# Antibody Fv design against a PqqD family protein

The target is a PqqD family protein from the Bacillus cereus group: MIEKYQIASHLIMRENDAALFDSSTFQIMKFNPTGFNLLLYLQKKECSFDEYREFANAQGISEEDFSSFFKKCLNQGIILLSKE

The starting Fv, numbered sequentially along each chain: VH: EVQLQESGPSLVKPSQTLSLTCSVTGDSKSGERWSWIRKFPGNKLEYMGYINGKRITNYHPSLKSRISITRDTSKNQHYLQLSSVTTEDTATYYCANGFMEYWGEGTLVTVSA VL: DIVLTQSPATLSVTPGDSVSLSCRASQSVSFFLHWYQQKSHESPRLLIKYDSFLVSGIPSRFSGSGSGTDFTLSINSVETEDFGMYFCQQTYQRPYTFGGGTKLEIK

This is the structural model for those sequences.
Amino acid sequence: MIEKYQIASHLIMRENDAALFDSSTFQIMKFNPTGFNLLLYLQKKECSFDEYREFANAQGISEEDFSSFFKKCLNQGIILLSKE
Amino acid sequence: EVQLQESGPSLVKPSQTLSLTCSVTGDSKSGERWSWIRKFPGNKLEYMGYINGKRITNYHPSLKSRISITRDTSKNQHYLQLSSVTTEDTATYYCANGFMEYWGEGTLVTVSA
Amino acid sequence: DIVLTQSPATLSVTPGDSVSLSCRASQSVSFFLHWYQQKSHESPRLLIKYDSFLVSGIPSRFSGSGSGTDFTLSINSVETEDFGMYFCQQTYQRPYTFGGGTKLEIK
Repeated sequence: MIEKYQIASHLIMRENDAALFDSSTFQIMKFNPTGFNLLLYLQKKECSFDEYREFANAQGISEEDFSSFFKKCLNQGIILLSKE
Repeated sequence: EVQLQESGPSLVKPSQTLSLTCSVTGDSKSGERWSWIRKFPGNKLEYMGYINGKRITNYHPSLKSRISITRDTSKNQHYLQLSSVTTEDTATYYCANGFMEYWGEGTLVTVSA
Repeated sequence: DIVLTQSPATLSVTPGDSVSLSCRASQSVSFFLHWYQQKSHESPRLLIKYDSFLVSGIPSRFSGSGSGTDFTLSINSVETEDFGMYFCQQTYQRPYTFGGGTKLEIK
């Protein structure tokens, strides 16, 4: 059975400056356009790691860059295992 | 930071139901998965399953017919029940959070006639 | 189920030695491979998550590397407190599985 992932529910996306607002700490995290587009995709619905990787690859993001992005987001608590 | 502690009987007879409690204290997050893991004699670890904040459970396929994980959110406790035990269920039982960063101290349960 | 095979089963070393512990998966787990230490009469302690991220509070002499099916835990200059069992775990898919462990013991 494959795990699914989602953006942490307390993080609010700000499209005008490619940022996440942490509503629990009032801190802001900024992203480059590529990284922010990956987060926008995941905000729409939870996905498996492989589904998300396939989306990233279709956007021209390398396997290495995607893996680095995903690991950082997991480690920082931006991306979490789905609550379902 | 989260602290977990297992409690329950240390000796259970074959064919009975093993019942354990995990008490959680500290900063626990709503909706987080709560896991049970056991370690057999000979250092073999088995992930038994979890319950999440919506009371959705997932169990190791080999245990599915005998295992039940439940929770009481008002007490910050979750429970393991394993029915129809045999001596092969003798193990140290641990509870842990969903990312297994925090583990209880473990409790040895011996199944013996 | 994804089988994780750890080698060697036992590794006898002198404090100060540097060592590498191997974990091999029966199919790719990408980077969803974690390392635990368990000393006698203690609970497992998470050392490395997602193949290479050192958990806060773990000494920097521990490091992880690998991806896919082949993973390595390295301990640079083993200290007396490092002796015990080491387990790898995959969380790529359910059921989560552990390796059989490597015992690190004093020579």

All structures and binding outcomes here are computed predictions, not measurements.

Mutant 1. L:F53I changed a CDR-L2 residue that lay against target K71 and N75 (H: and L: mark the antibody's chains; target residues carry no prefix). Predicted affinity rose, and the change was kept. Isoleucine held only the N75 contact. A compact aliphatic side chain may fit this helix better, though the contacts alone do not explain the gain.

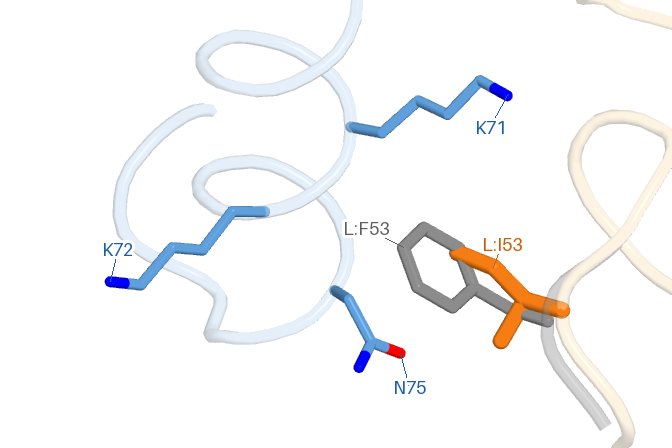
L:F53I near K71, K72 and N75, with the old side chain gray, the new one orange and target residues blue. Here and below, any dashes link polar atoms that lie close in one sampled model; the text goes by what most predictions agree on, which may be fewer bonds.

Mutant 2. L:S30F replaced a CDR-L1 serine that rested on F49. Predicted affinity rose sharply, and this became the best design so far. Phenylalanine reached both F49 and R53, probably burying more helix surface and offering its ring to the arginine.

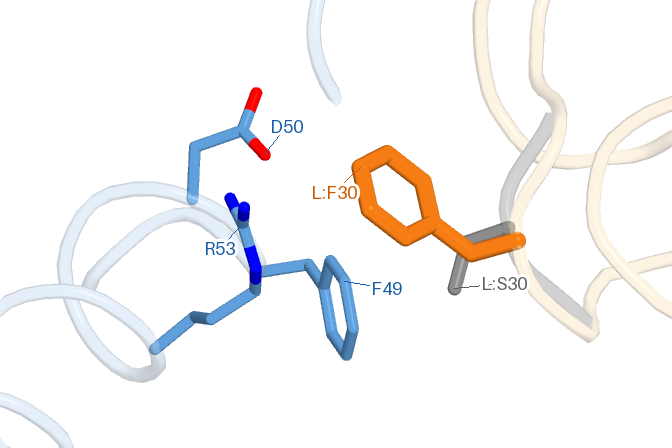
L:S30F with F49, D50 and R53.

Mutant 3. H:N52S shortened a CDR-H2 residue that hydrogen-bonded to the K83 backbone. The change was predicted to be neutral and was not kept. Serine only grazed K83 and E84, suggesting that the bond contributed little.

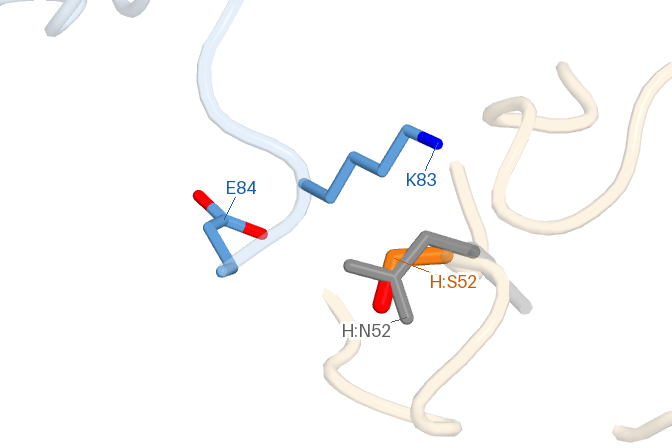
H:N52S beside K83 and E84.

Mutant 4. H:I56S/L:R94L altered a CDR-H2 isoleucine that skimmed K83 and E84, and a CDR-L3 arginine that lay against M1 and E3, with a backbone-to-backbone hydrogen bond to M1 and a salt bridge to E3. Predicted affinity fell. Serine brushed E84, while leucine preserved everything but the salt bridge. The lost charge pair is a plausible cause, but the two changes were not separated.

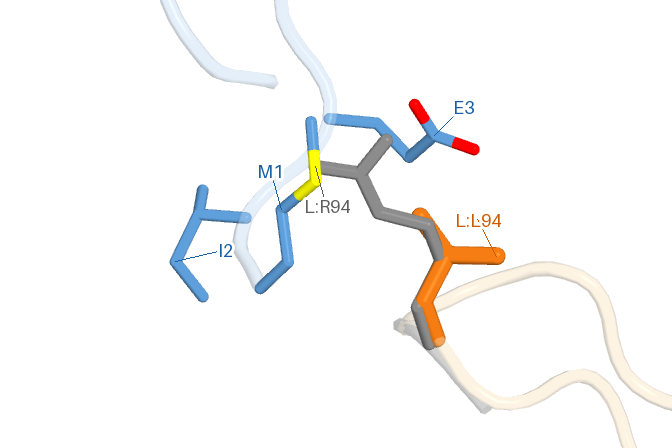
L:R94L with M1, I2 and E3.

Mutant 5. H:G53A added a methyl group at a CDR-H2 position with no stable target contact. Predicted affinity was essentially unchanged, and glycine stayed. Alanine made no lasting contact either, which probably explains the tolerance.

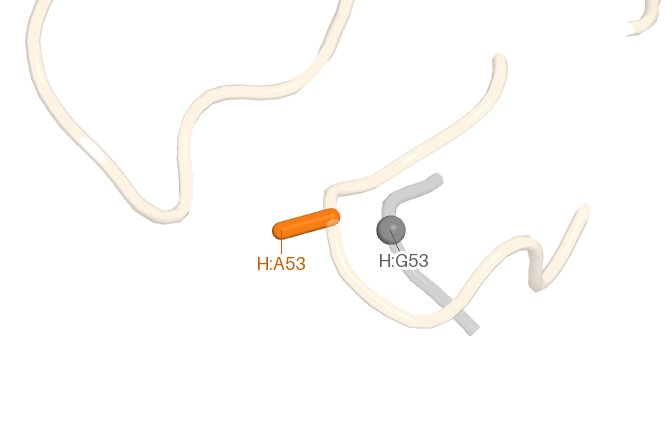
H:G53A, with no target residue close enough to draw.

Mutant 6. L:I53N put a polar amide in place of the isoleucine resting on N75. It was predicted to be strongly deleterious. Asparagine hardly reached K71 or N75, and framework residue L:K49 lost its hydrogen bond to N75. New bonds to E84 from H:R33 and H:Y50 did not compensate. Nonpolar packing here may help seat the neighboring contacts.

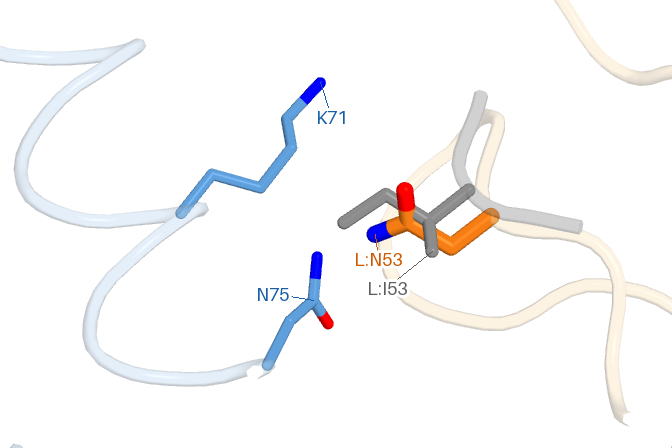
L:I53N near K71 and N75.

Mutant 7. L:F31D/L:Y92S removed a CDR-L1 ring packed against F49, S67, F70 and K71, and a CDR-L3 tyrosine hydrogen-bonded to D50. Predicted affinity fell steeply. The complex could not be modelled with confidence, so new contacts were unknown, and this mutant alone could not apportion the loss.

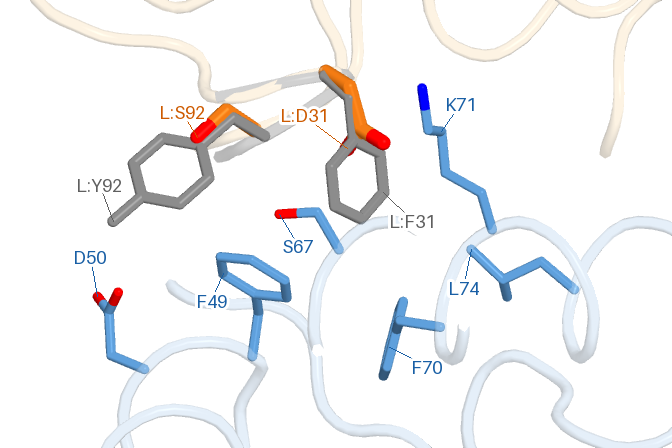
L:F31D/L:Y92S laid onto the earlier pose, with F49, D50, S67, F70, K71 and L74.

Mutant 8. L:Y92L/L:R94L placed leucines at the CDR-L3 positions that bonded to D50 and to M1 and E3. The pair was predicted to be deleterious. L:L92 only skimmed E3 and F49, and L:L94 again held M1 and E3 without a salt bridge. L:I53 gained contact with K71, but losing polar partners for two acidic residues probably mattered more.

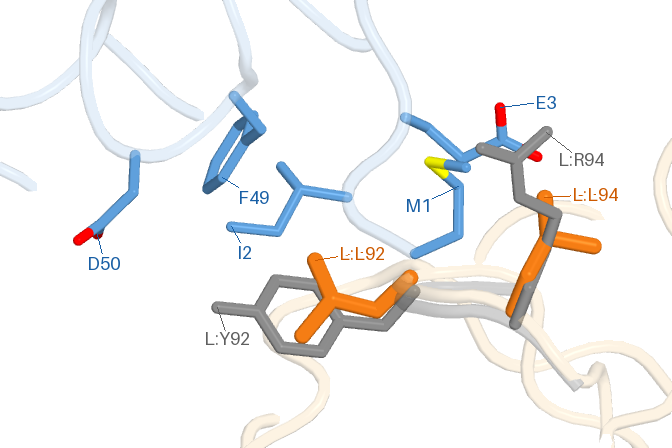
L:Y92L/L:R94L with M1, I2, E3, F49 and D50.

Mutant 9. L:R94K conserved the charge of the arginine engaging M1 and E3. Predicted affinity fell sharply. Lysine kept the packing and the E3 salt bridge, but the backbone hydrogen bond to M1 disappeared. Charge alone therefore seemed insufficient; arginine may also position the loop against the target's N-terminus.

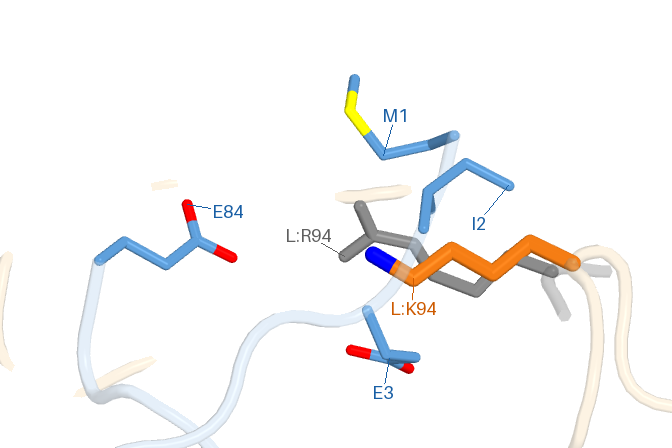
L:R94K near M1, I2, E3 and E84.

Mutant 10. L:Y50T shrank a CDR-L2 tyrosine that covered K71 and L74. The change was predicted to be highly deleterious, and no reliable binding orientation emerged. Threonine is probably too short to cover the leucine and the lysine's aliphatic stem.

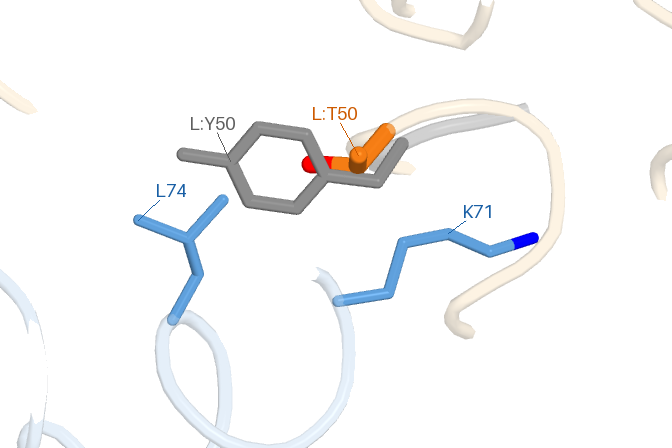
L:Y50T laid onto the earlier pose, with K71 and L74.

Mutant 11. H:N52I/L:F32Y changed the asparagine bonded to the K83 backbone and a CDR-L1 phenylalanine nestled among Y5, F49 and F70. Predicted affinity fell greatly, and the model's placement was uncertain. A hydroxyl might be unwelcome in that aromatic cluster, or branched isoleucine might crowd CDR-H2; neither was tested alone.

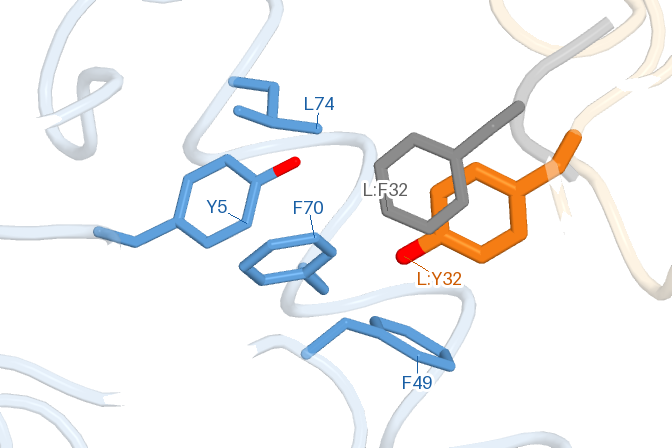
L:F32Y with Y5, F49, F70 and L74.

Mutant 12. L:R94Y substituted an aromatic ring for the arginine bound to M1 and E3. There was a large fall in predicted affinity. Tyrosine merely brushed M1, losing both the backbone bond and the salt bridge, although L:Y92 gained packing on D50. The ring apparently could not follow arginine's path.

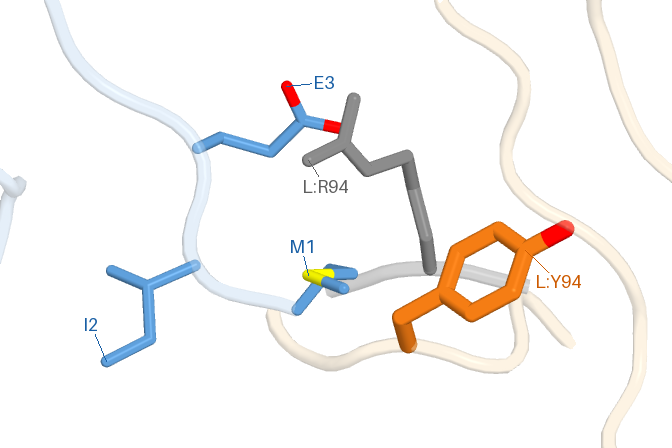
L:R94Y beside M1, I2 and E3.

Mutant 13. L:F31Q/L:F32W replaced the adjacent rings that together contacted Y5, F49, S67, F70 and K71. The combination was predicted to be strongly deleterious, and the antibody bound differently in the model. Glutamine hydrogen-bonded to E3 and Y5 and lay against Y5 and F49. Tryptophan met F49, F70, K71 and L74 and hydrogen-bonded to S67. These contacts apparently could not replace the original fit.

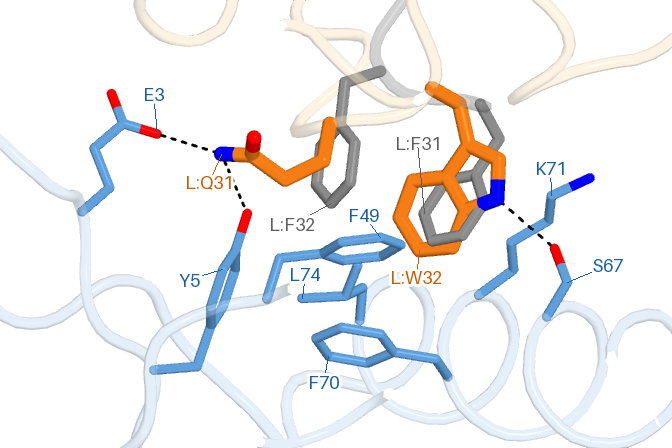
L:F31Q/L:F32W with E3, Y5, F49, S67, F70, K71 and L74.

Mutant 14. L:F31Y added a hydroxyl to the ring touching F49, S67, F70 and K71. Predicted affinity fell. Tyrosine retained all four neighbors, and H:R33 and H:Y50 gained bonds to E84, so the contacts did not explain the loss. Burying the hydroxyl without a partner was one possible cost.

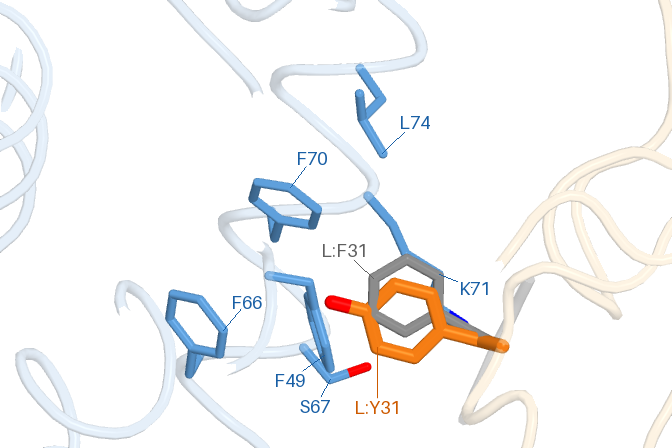
L:F31Y among F49, F66, S67, F70, K71 and L74.

Mutant 15. L:Q93D introduced an acid at a CDR-L3 position in light contact with M1 and I2. It was predicted to be deleterious. Aspartate grazed only M1. So small a contact change explained little, though repulsion from nearby E3 may have contributed.

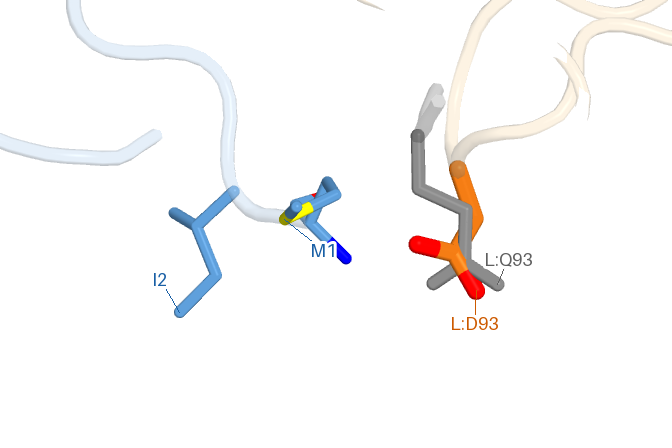
L:Q93D near M1 and I2.

Mutant 16. H:R33H replaced a CDR-H1 arginine that formed a salt bridge with E3 and rested on the strand residue L81. Predicted affinity fell. Histidine kept L81 but lost E3, probably because it is shorter and mostly uncharged.

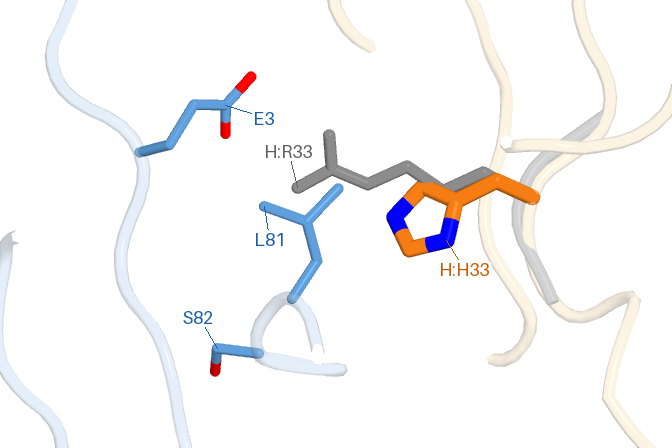
H:R33H with E3, L81 and S82.

Mutant 17. L:F31D, this time alone, exchanged the ring against F49, S67, F70 and K71 for a carboxylate. Predicted affinity fell steeply, with no dependable model of the complex. This change was thus sufficient for a loss like that of mutant 7, probably because a small charged group suits the hydrophobic patch poorly.

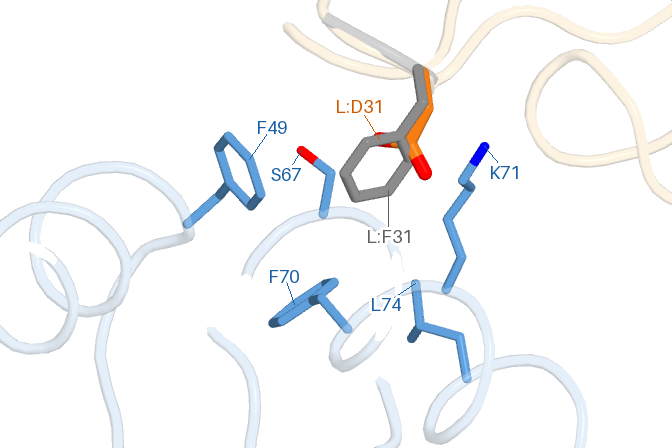
L:F31D laid onto the earlier pose, with F49, S67, F70, K71 and L74.

Mutant 18. H:G53A/H:K54R changed the noncontacting CDR-H2 glycine and the adjacent lysine, which formed a salt bridge with E84. Predicted affinity rose, and both changes were kept. Alanine still made no steady contact, while arginine lay against K83 and hydrogen-bonded to the E84 backbone. E84 also gained a salt bridge from H:R33, and a hydrogen bond and packing from H:Y50. Since H:G53A alone had been neutral, arginine was the likelier contributor, although the two may have cooperated.

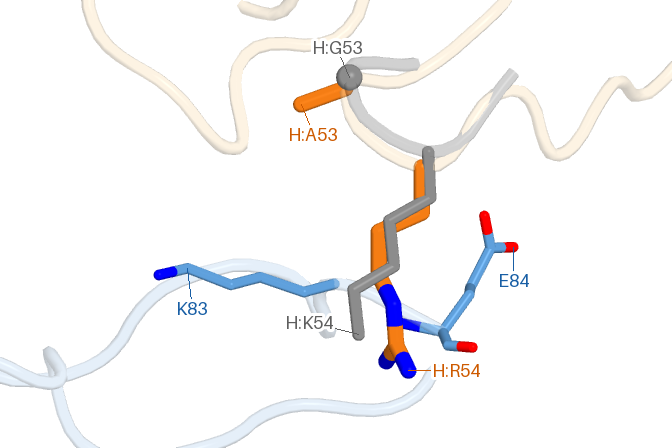
H:G53A/H:K54R beside K83 and E84.

Mutant 18 was the best design overall, carrying L:S30F/L:F53I/H:G53A/H:K54R. Its interface was modelled confidently, and its predicted affinity was far above that of the starting Fv.

The final sequence: VH: EVQLQESGPSLVKPSQTLSLTCSVTGDSKSGERWSWIRKFPGNKLEYMGYINARRITNYHPSLKSRISITRDTSKNQHYLQLSSVTTEDTATYYCANGFMEYWGEGTLVTVSA VL: DIVLTQSPATLSVTPGDSVSLSCRASQSVFFFLHWYQQKSHESPRLLIKYDSILVSGIPSRFSGSGSGTDFTLSINSVETEDFGMYFCQQTYQRPYTFGGGTKLEIK

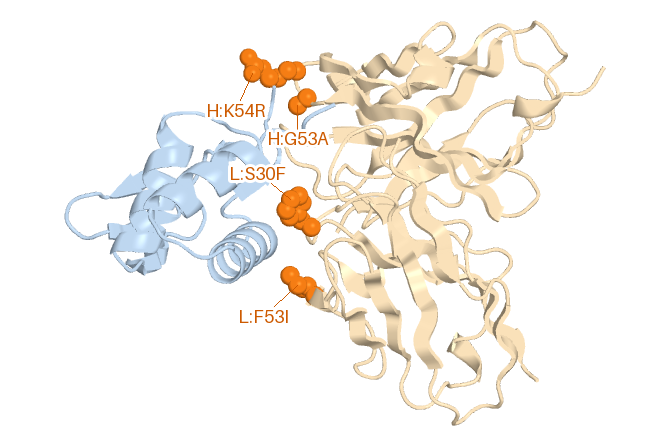
The final complex, with the target pale blue, the antibody pale orange and side chains that differ from the start as orange spheres.

Against this target, the predictions favor hydrophobic cover for the helical face: phenylalanine at L:30 against F49 and R53, phenylalanines at L:31 and L:32 around F49 and F70, tyrosine at L:50 over K71 and L74, and isoleucine at L:53 against N75. Polar contacts bordered this patch, from L:K49 to N75, L:D51 to K71 and L:Y92 to D50, though none was tested in isolation.

At the target's acidic ends, the predictions favor arginines. H:R33 and L:R94 paired with both E3 and E84 in the final model, L:R94 also held the M1 backbone, and H:R54 engaged K83 and E84. Extra bonds to E84 were not enough by themselves, since they also appeared in mutants 6 and 14. Serine at H:52 and alanine at H:53 were tolerated.

The predictions argue against small or polar replacements at L:31, L:50 and L:53, even an added hydroxyl at L:31, an acid at L:93, and giving up arginine at H:33 or L:94, where lysine was no substitute.